Reading the interface between a nanobody and a DUF1508 protein

The target is a DUF1508 domain-containing protein from Pseudomonadota, and the sequence used here may represent just one domain of it.

Target sequence: MPATFELKTNDDNQYLFNFLNSKGELILMSSEYDNREDAVQAIKEVRTGSLMSNQIAAGKVPEGDMFFVIKDTTGSIIVKSVLYNSAMVFDNALHTVKDNACVAEIVDLTA

The site lies mainly on strands and loops, and takes in the target's stretch from M29 to D38, residues around D12 and Q14, and a segment from D72 to K80. The binder is a 113-residue nanobody with three binding loops, CDR1, CDR2 and CDR3. Residues are numbered sequentially along each chain, without an antibody numbering scheme.

Starting nanobody: QVQLQESGGGLVQPGGSLRLSCAASGTTVSKHKTGWYRQAPGKERELVASIRRGGVTKYAESVEGRFTISRDNVKNTLYLQMNSLKPEDTAMYYCRDFLLDSWGQGTQVTVSS

Computed backbone of the complex, before any changes:
């Protein structure tokens, strides 16, 4: 199974997407968008941003768990990863995104 | 580094008004769903108002018609205008960025009877 973007809706009819690895595990979560076209455009920006080291930043929550984000070209955060409590698992998730997000297909669950 | 800083709380008489501010840095309030929560002593934190990326607002039933959420994209600041305040509005008020699950430190609102 290749890595994928899942496009879906929430209970308020907003669009959002997740990036999943080849095992179906969640890595990245998006904001909510009022229309499908904006969510799809944001996926395109994640694909491009995943190739640009200056658009990827790491952080920690106060409890010490690690996460990373991908930004658009204006510096605004598009997606945030889940939390990781292991540096090895964090590094593997980050490498998975850098290697696969640019070519990941969209699985549209909104239809 | 994401920081959210609330201000504008204070002591006010019933029927009075306050305007809360949440100055944001490291995030853009217009690009994410943001909102205000409150927590009264001994109670769980509850959503008061939210504003979506596209500007659609949502309010708790207990504050609808009295509170207005807004934002200023130039100042990167989220606001809560609170009118017709009641003693039950007494709480610590927090702003939140929903994508980042980021919270401010809170500002106290006290409505004396």
């Amino acid at each position: 199974m290749p890595a994928t973007f899942e496009l879906k809706t929430n209970d308020d009819n907003q669009y959002l997407f997740n990036f999943l690895n080849s095992k179906g595990e969640l890595i990245l979560m998006s904001s909510e968008y009022d229309n499908r076209e904006d969510a799809v455009q944001a996926i395109k920006e994640v694909r491009t941003g995943s190739l640009m080291s200056n658009q990827i930043a790491a952080g920690k929550v106060p409890e010490g768990d690690m996460f990373f984000v991908i930004k658009d070209t204006t510096g605004s955060i598009i997606v945030k990863s889940v939390l990781y409590n292991s540096a090895m698992v964090f590094d593997n998730a980050l490498h998975t995104v850098k290697d696969n997000a640019c070519v990941a297909e969209i699985v549209d669950l909104t239809a | 580094q994401v920081q959210l800083q609330e201000s504008g709380g204070g002591l006010v008489q019933p029927g009075g008004s306050l305007r809360l501010s949440c100055a944001a840095s490291g995030t853009t309030v217009s690009k994410h769903k943001t909102g205000w929560y409150r927590q009264a002593p001994g109670k769980e934190r509850e959503l008061v108002a939210s504003i979506r990326r596209g500007g659609v607002t949502k309010y708790a039933e207990s504050v609808e018609g009295r509170f207005t959420i807004s934002r200023d994209n130039v100042k990167n600041t989220l606001y809560l205008q609170m009118n017709s305040l009641k003693p039950e509005d007494t709480a610590m008020y927090y702003c939140r960025d929903f994508l980042l699950d980021s919270w401010g430190q809170g500002t106290q609102v006290t409505v004396s009877s």

Every structure and every effect on binding described here is computed, and none is measured.

At the start, CDR1 uses T28, K31 and H32 to meet the target's S76, D72 and I77. In CDR2, R52 forms a salt bridge with target D34, and R53 rests on target Y33. In CDR3, L99 and L100 both lie against the target's I77 and K80. Each variant is made from, and compared with, the best design so far, which we call the parent.

The G26F form of the binder is predicted to grip the target about as tightly as the parent. This CDR1 position only grazes target I77, whether it holds glycine or phenylalanine. The ring finds no real surface to cover, and the mutation is not kept.

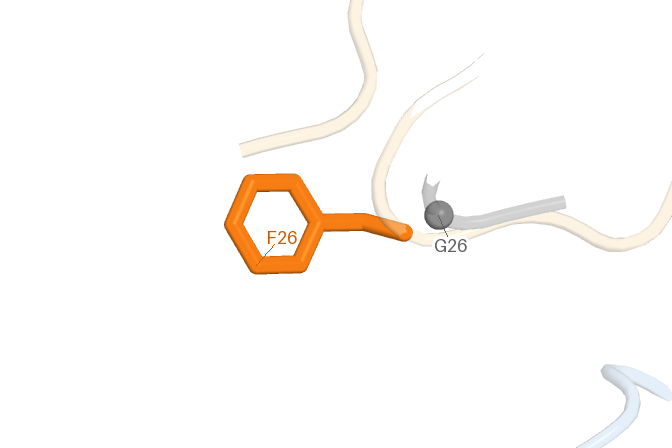
Close-up of G26F, with no target residue near enough to draw; close-ups show the old side chain in gray, the new one in orange and target residues in blue. In every panel, a dashed line is a polar contact in that particular model; the description keeps to bonds found in a majority of the models.

For R53D, the prediction is a steep decline in affinity. The arginine in CDR2 lies against target Y33, whereas with aspartate the binder cannot be placed reliably at all. A plausible reason is that a negative charge is unwelcome beside the target's acidic E32 and D34. The parent stays.

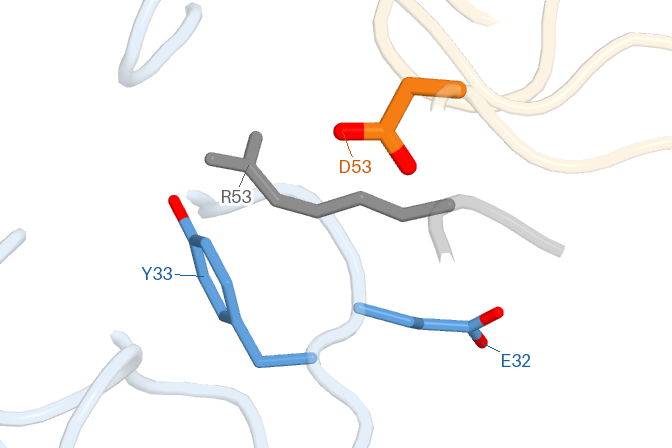
R53D beside target E32 and Y33.

The L100Q variant is likely to bind far less avidly than the parent. The CDR3 leucine sits against target I77 and K80, and glutamine leaves no dependable model of the complex. A polar amide is presumably a poor substitute for a hydrocarbon here, so leucine remains.

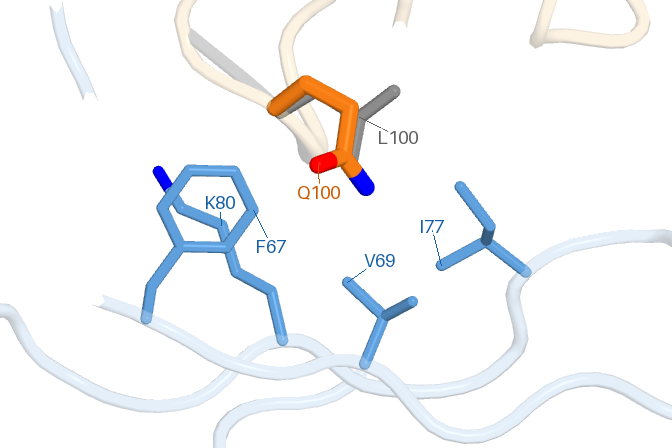
L100Q laid onto the parent's pose, with target F67, V69, I77 and K80.

With V56R and L99F together, the binder is expected to grip the target better. Position 56 in CDR2 has no consistent partner in this model, before or after. At position 99, leucine touches the target's S30, S31, I77 and K80, while phenylalanine covers S30, S31, I78, V79 and K80 and adds a backbone hydrogen bond to K80. Binder R52 also trades target D34 for salt bridges with D12 and E32. A broad ring lying across the strands is an attractive explanation, but the pair does not tell us which mutation is responsible. Both pass into the new parent.

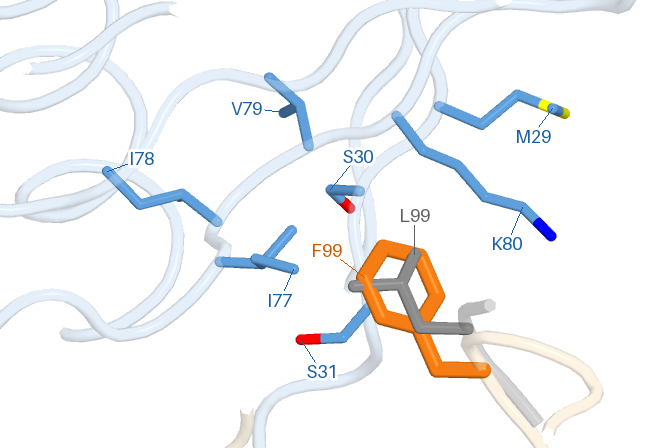
L99F among target M29, S30, S31 and I77 to K80.

Once R53Q is in the sequence, predicted affinity is higher. Glutamine keeps the contact with target Y33 and adds hydrogen bonds to the backbone of D34 and to D38, in a target helix. Binder R52 gains a hydrogen bond to target Q14. An amide can both donate and accept hydrogen bonds, and it seems to fit here better than either charged residue tried. This variant becomes the parent. In its model, binder R56 and K58 both form salt bridges with target D12.

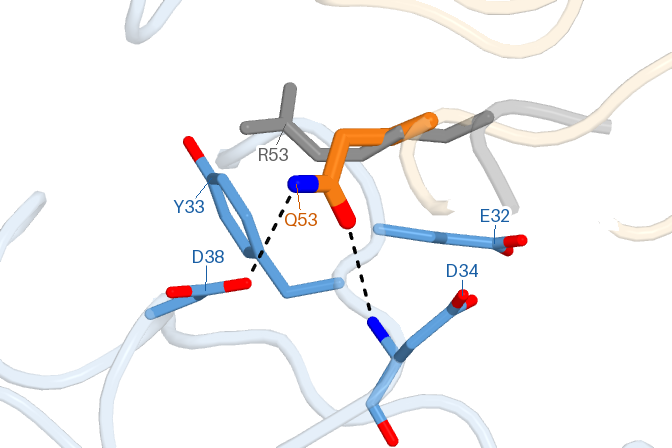
R53Q with target E32, Y33, D34 and D38.

The double mutant K58L and F99D is predicted to associate much less readily than the parent. It gives no trustworthy pose. Leucine cannot replace the salt bridge from CDR2's K58 to target D12, and aspartate puts a small, charged group where the ring covers target I77 to K80. Either could be costly, and neither is kept.

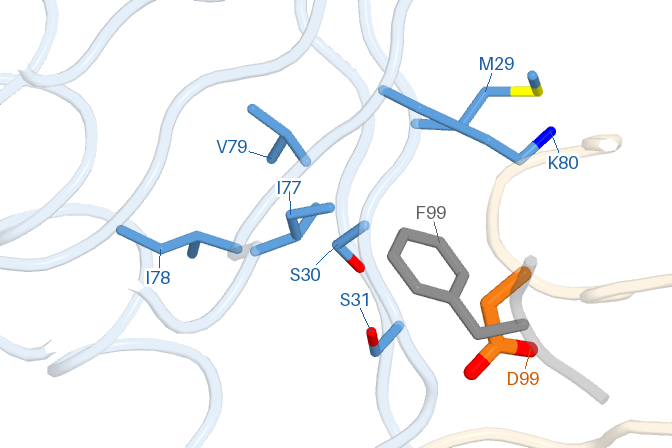
F99D with target M29, S30, S31 and I77 to K80.

The form carrying Q53R and R56V, both returns to starting residues, grips far less tightly in the prediction. Arginine 53 still touches target Y33 but lacks glutamine's hydrogen bonds to D34 and D38. Valine 56 gives up target D12, as do binder R52 and K58, and R52 also leaves E32 as it returns to D34. The decline agrees with the earlier gain from R53Q, although both reversions may contribute. The parent is unchanged.

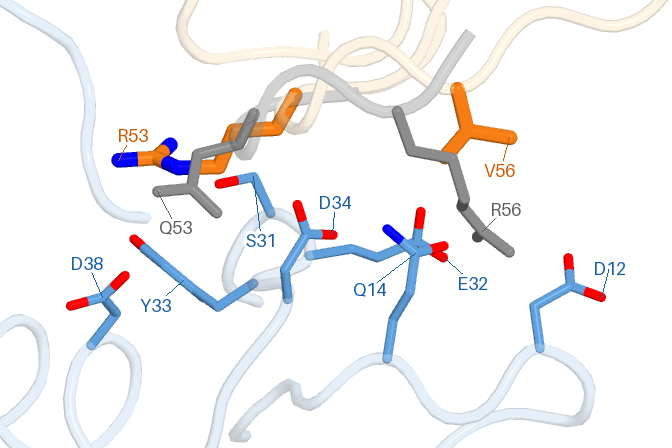
Q53R and R56V with target D12, Q14, S31 to D34 and D38.

K33R brings no real departure from the parent's computed affinity. Neither lysine nor arginine at this CDR1 position makes lasting contact with the target. Exchanging one positive side chain for another has little to act on, and lysine stays.

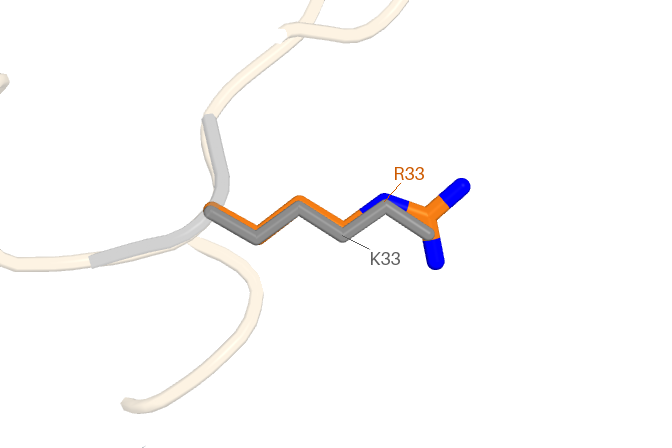
K33R, with no target residue close enough to be shown.

The variant with R56I and L100S is likely to bind much less avidly. Isoleucine 56 loses the salt bridge to target D12 and only brushes D34, while serine 100 loses leucine's hold on target I77. Binder R52 moves from the target's D12, Q14 and E32 to D34, and binder H32 gains a hydrogen bond to target S31. The loss at position 100 recalls L100Q, but this pair alone cannot separate the causes. Both mutations are dropped.

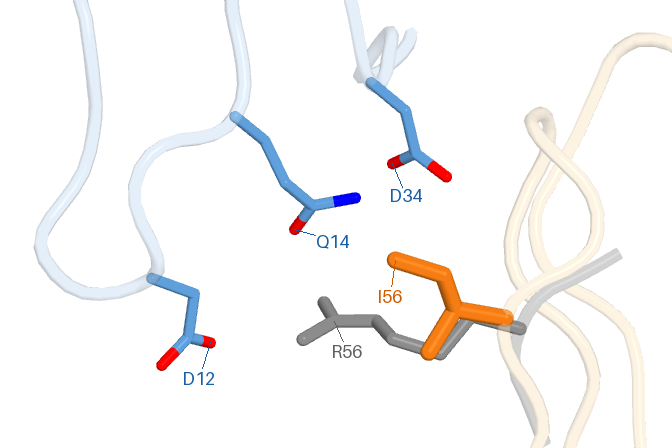
R56I near target D12, Q14 and D34.

With F99H, the modelled grip is far worse. Histidine hydrogen bonds to the backbone of target S30 and S31 and still touches V79, but no longer covers I77, I78 or K80. The backbone bond to K80 passes to binder L100, and binder R52 again shifts to target D34. New hydrogen bonds apparently do not repay the packing lost with a smaller, more polar ring. Phenylalanine stays.

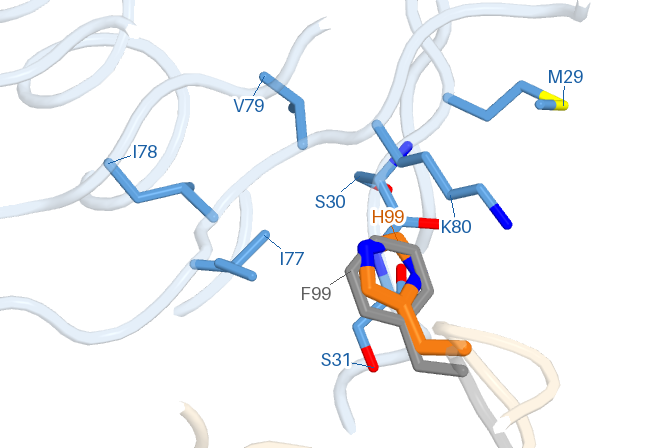
F99H against target M29, S30, S31 and I77 to K80.

Once R56Y is introduced, expected affinity is essentially unchanged. Tyrosine forfeits the salt bridge to target D12 and scarcely reaches D34. Binder R52 releases the target's D12, Q14 and E32 and pairs with D34 instead. CDR2 thus seems to have alternative, comparable ways of meeting these acidic loops. The parent keeps arginine.

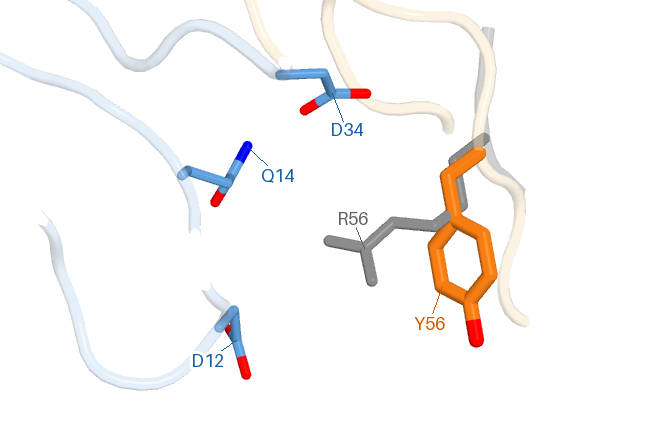
R56Y with target D12, Q14 and D34.

Combining G54D and K58R gives a binder predicted to associate far less readily. In the parent, the backbone of G54 in CDR2 hydrogen bonds to target D34, and K58 pairs with target D12. The variant has no reliable pose. Since K58R preserves charge, an aspartate placed next to target D34 is the more natural suspect, but that is untested. Neither mutation goes forward.

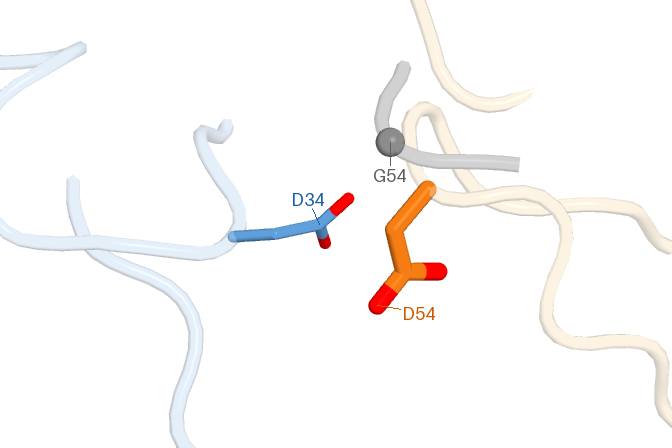
G54D next to target D34.

The T28Y and F99L form is predicted to hold the target much less tightly. Tyrosine 28 leans on target S76 in place of threonine's hydrogen bond. Leucine 99 keeps target S30 and S31 but loses the whole run from I77 to K80. Links from binder K31, R52 and Q53 to target D72, Q14 and D38, respectively, also disappear. This fits a need for the ring at position 99, though T28Y may share the blame. The parent stands.

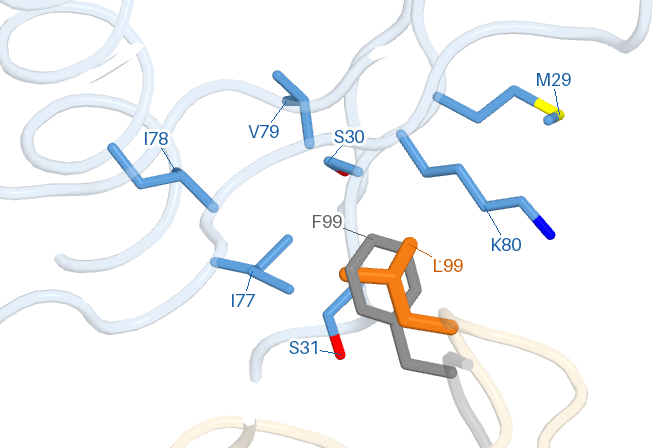
F99L with target M29, S30, S31 and I77 to K80.

R56I on its own leaves computed affinity about level with the parent, and is not adopted. As with tyrosine, the salt bridge to target D12 goes, the new side chain grazes D34, and binder R52 switches to D34. This is a useful control. Because R56I alone is harmless on the same parent, the large loss from R56I with L100S points to the serine.

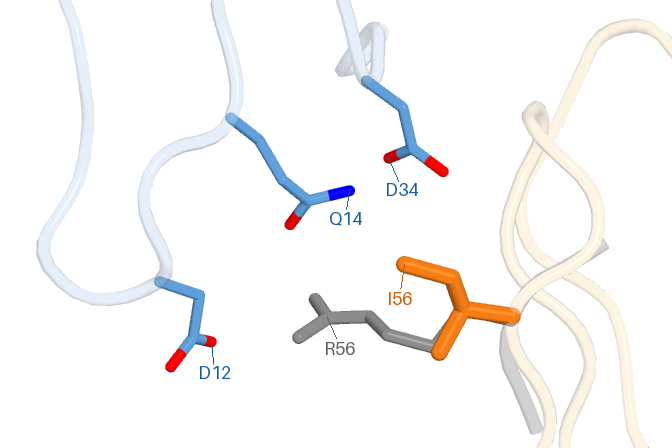
R56I as a single mutation, with target D12, Q14 and D34.

The R52K and G54A variant is likely to bind far less avidly. Lysine 52 retains the salt bridge to target D12 and the packing on Q14, but loses the bridge to E32 and the hydrogen bond to Q14. Alanine 54 keeps the backbone bond to target D34 and now presses against that residue. Arginine's broad guanidinium group may serve more partners than lysine can, or the added methyl may disturb the loop. We cannot tell which, and both are set aside.

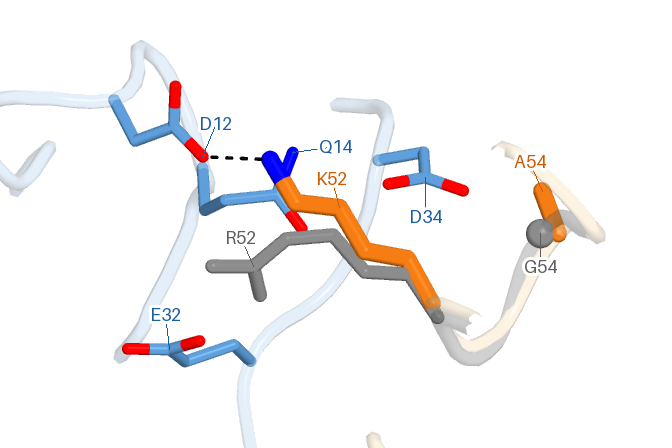
R52K and G54A with target D12, Q14, E32 and D34.

With G26I, the binder is expected to grip better. Isoleucine, like glycine, makes only glancing contact with target I77, so its own contacts do not explain the gain. Nearby, binder T28 now packs against target S76 and binder K31 hydrogen bonds to target T74, while binder R52 loses its hydrogen bond to target Q14. The branched side chain may settle CDR1 in a way that phenylalanine, on an earlier parent, does not. G26I is carried forward.

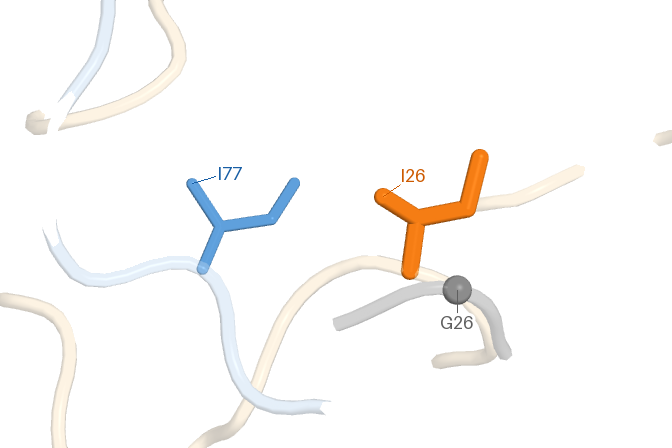
G26I near target I77.

Once F99Y is in place, predicted affinity is lower. Tyrosine hydrogen bonds to the backbone of target M29 and K80 and still touches S30, S31 and K80, but it loses I77, I78 and V79. Binder K31 also loses its bonds to target S31 and T74, and binder R56 its salt bridge to target D12. The hydroxyl seems to draw the ring away from the hydrophobic residues, so phenylalanine is retained.

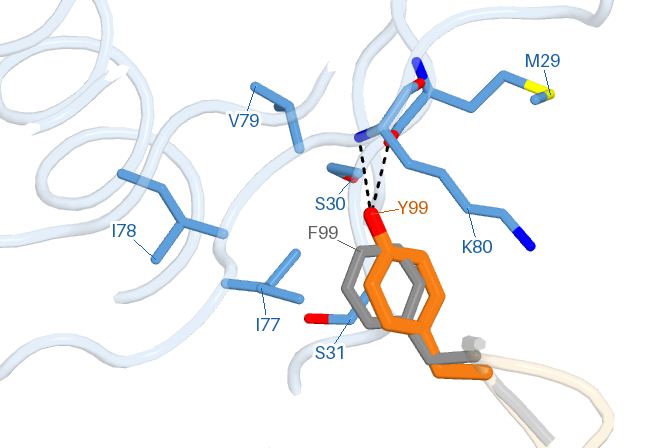
F99Y among target M29, S30, S31 and I77 to K80.

R56Y, now on the parent containing I26, is predicted to associate about as readily as that parent. Arginine's salt bridge and hydrogen bond to target D12 give way to a faint contact with D34. Binder R52 exchanges target D12 and E32 for D34, and binder K31 loses its backbone bond to target S31. Position 56 again appears tolerant, and arginine stays.

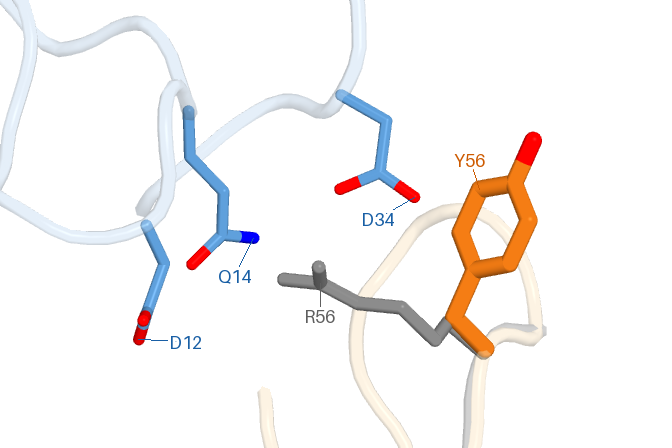
R56Y in the I26 background, with target D12, Q14 and D34.

The K31Q form grips just about as tightly in the prediction, and is not kept. Lysine forms a salt bridge with target D72, hydrogen bonds to T74 and lies against S76. Glutamine preserves only the backbone bond to target S31. The contacts do not explain why this costs so little, though exposed polar interactions often gain little over contact with water.

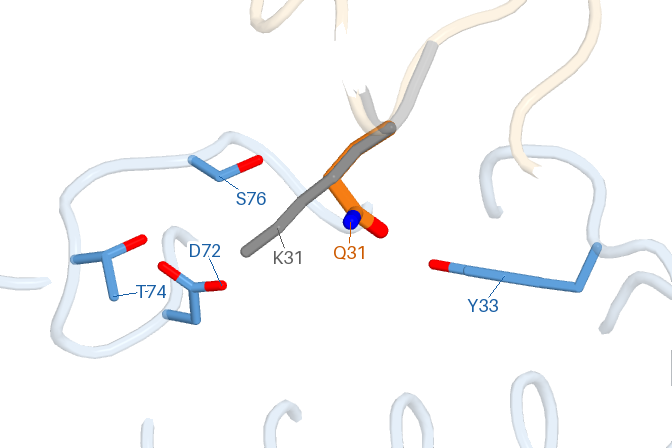
K31Q with target Y33, D72, T74 and S76.

The best design overall carries G26I, R53Q, V56R and L99F. It has a confidently modelled interface and is predicted to bind far better than the starting nanobody.

Final nanobody: QVQLQESGGGLVQPGGSLRLSCAASITTVSKHKTGWYRQAPGKERELVASIRQGGRTKYAESVEGRFTISRDNVKNTLYLQMNSLKPEDTAMYYCRDFFLDSWGQGTQVTVSS

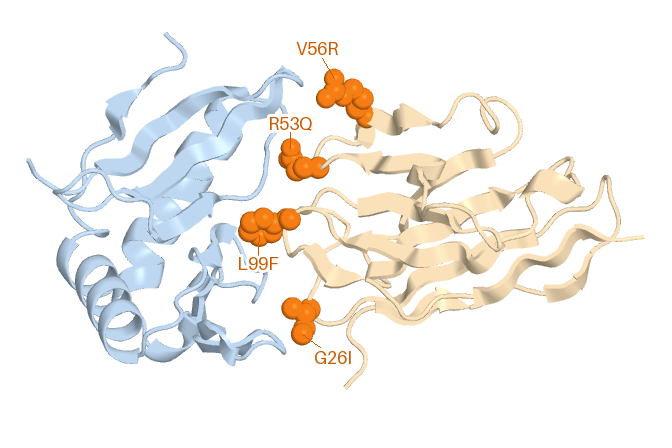
The whole final complex, with the target in pale blue, the binder in pale orange and side chains that differ from the start as orange spheres.

The predictions favor a hydrophobic CDR3 on this target, with phenylalanine at binder position 99 spanning the target's S30, S31 and I77 to K80, and leucine at 100 against I77. They disfavor polar replacements at either position, even those that add hydrogen bonds, and the smaller leucine at 99 is probably also less suitable.

In CDR2, they favor glutamine at 53, reaching target Y33, D34 and D38, and argue against acidic residues in this loop. R52, G54 and K58 are prudent to keep, although each is only ever changed as part of a pair. Position 56 accepts arginine, tyrosine or isoleucine. In CDR1, isoleucine at 26 is favored, perhaps indirectly, while the conservative change at 33 and the loss of charge at 31 matter little. Above all, the models favor nonpolar packing on the target's I77 to K80 segment, joined to neutral and positive hydrogen-bonding side chains facing its acidic loops.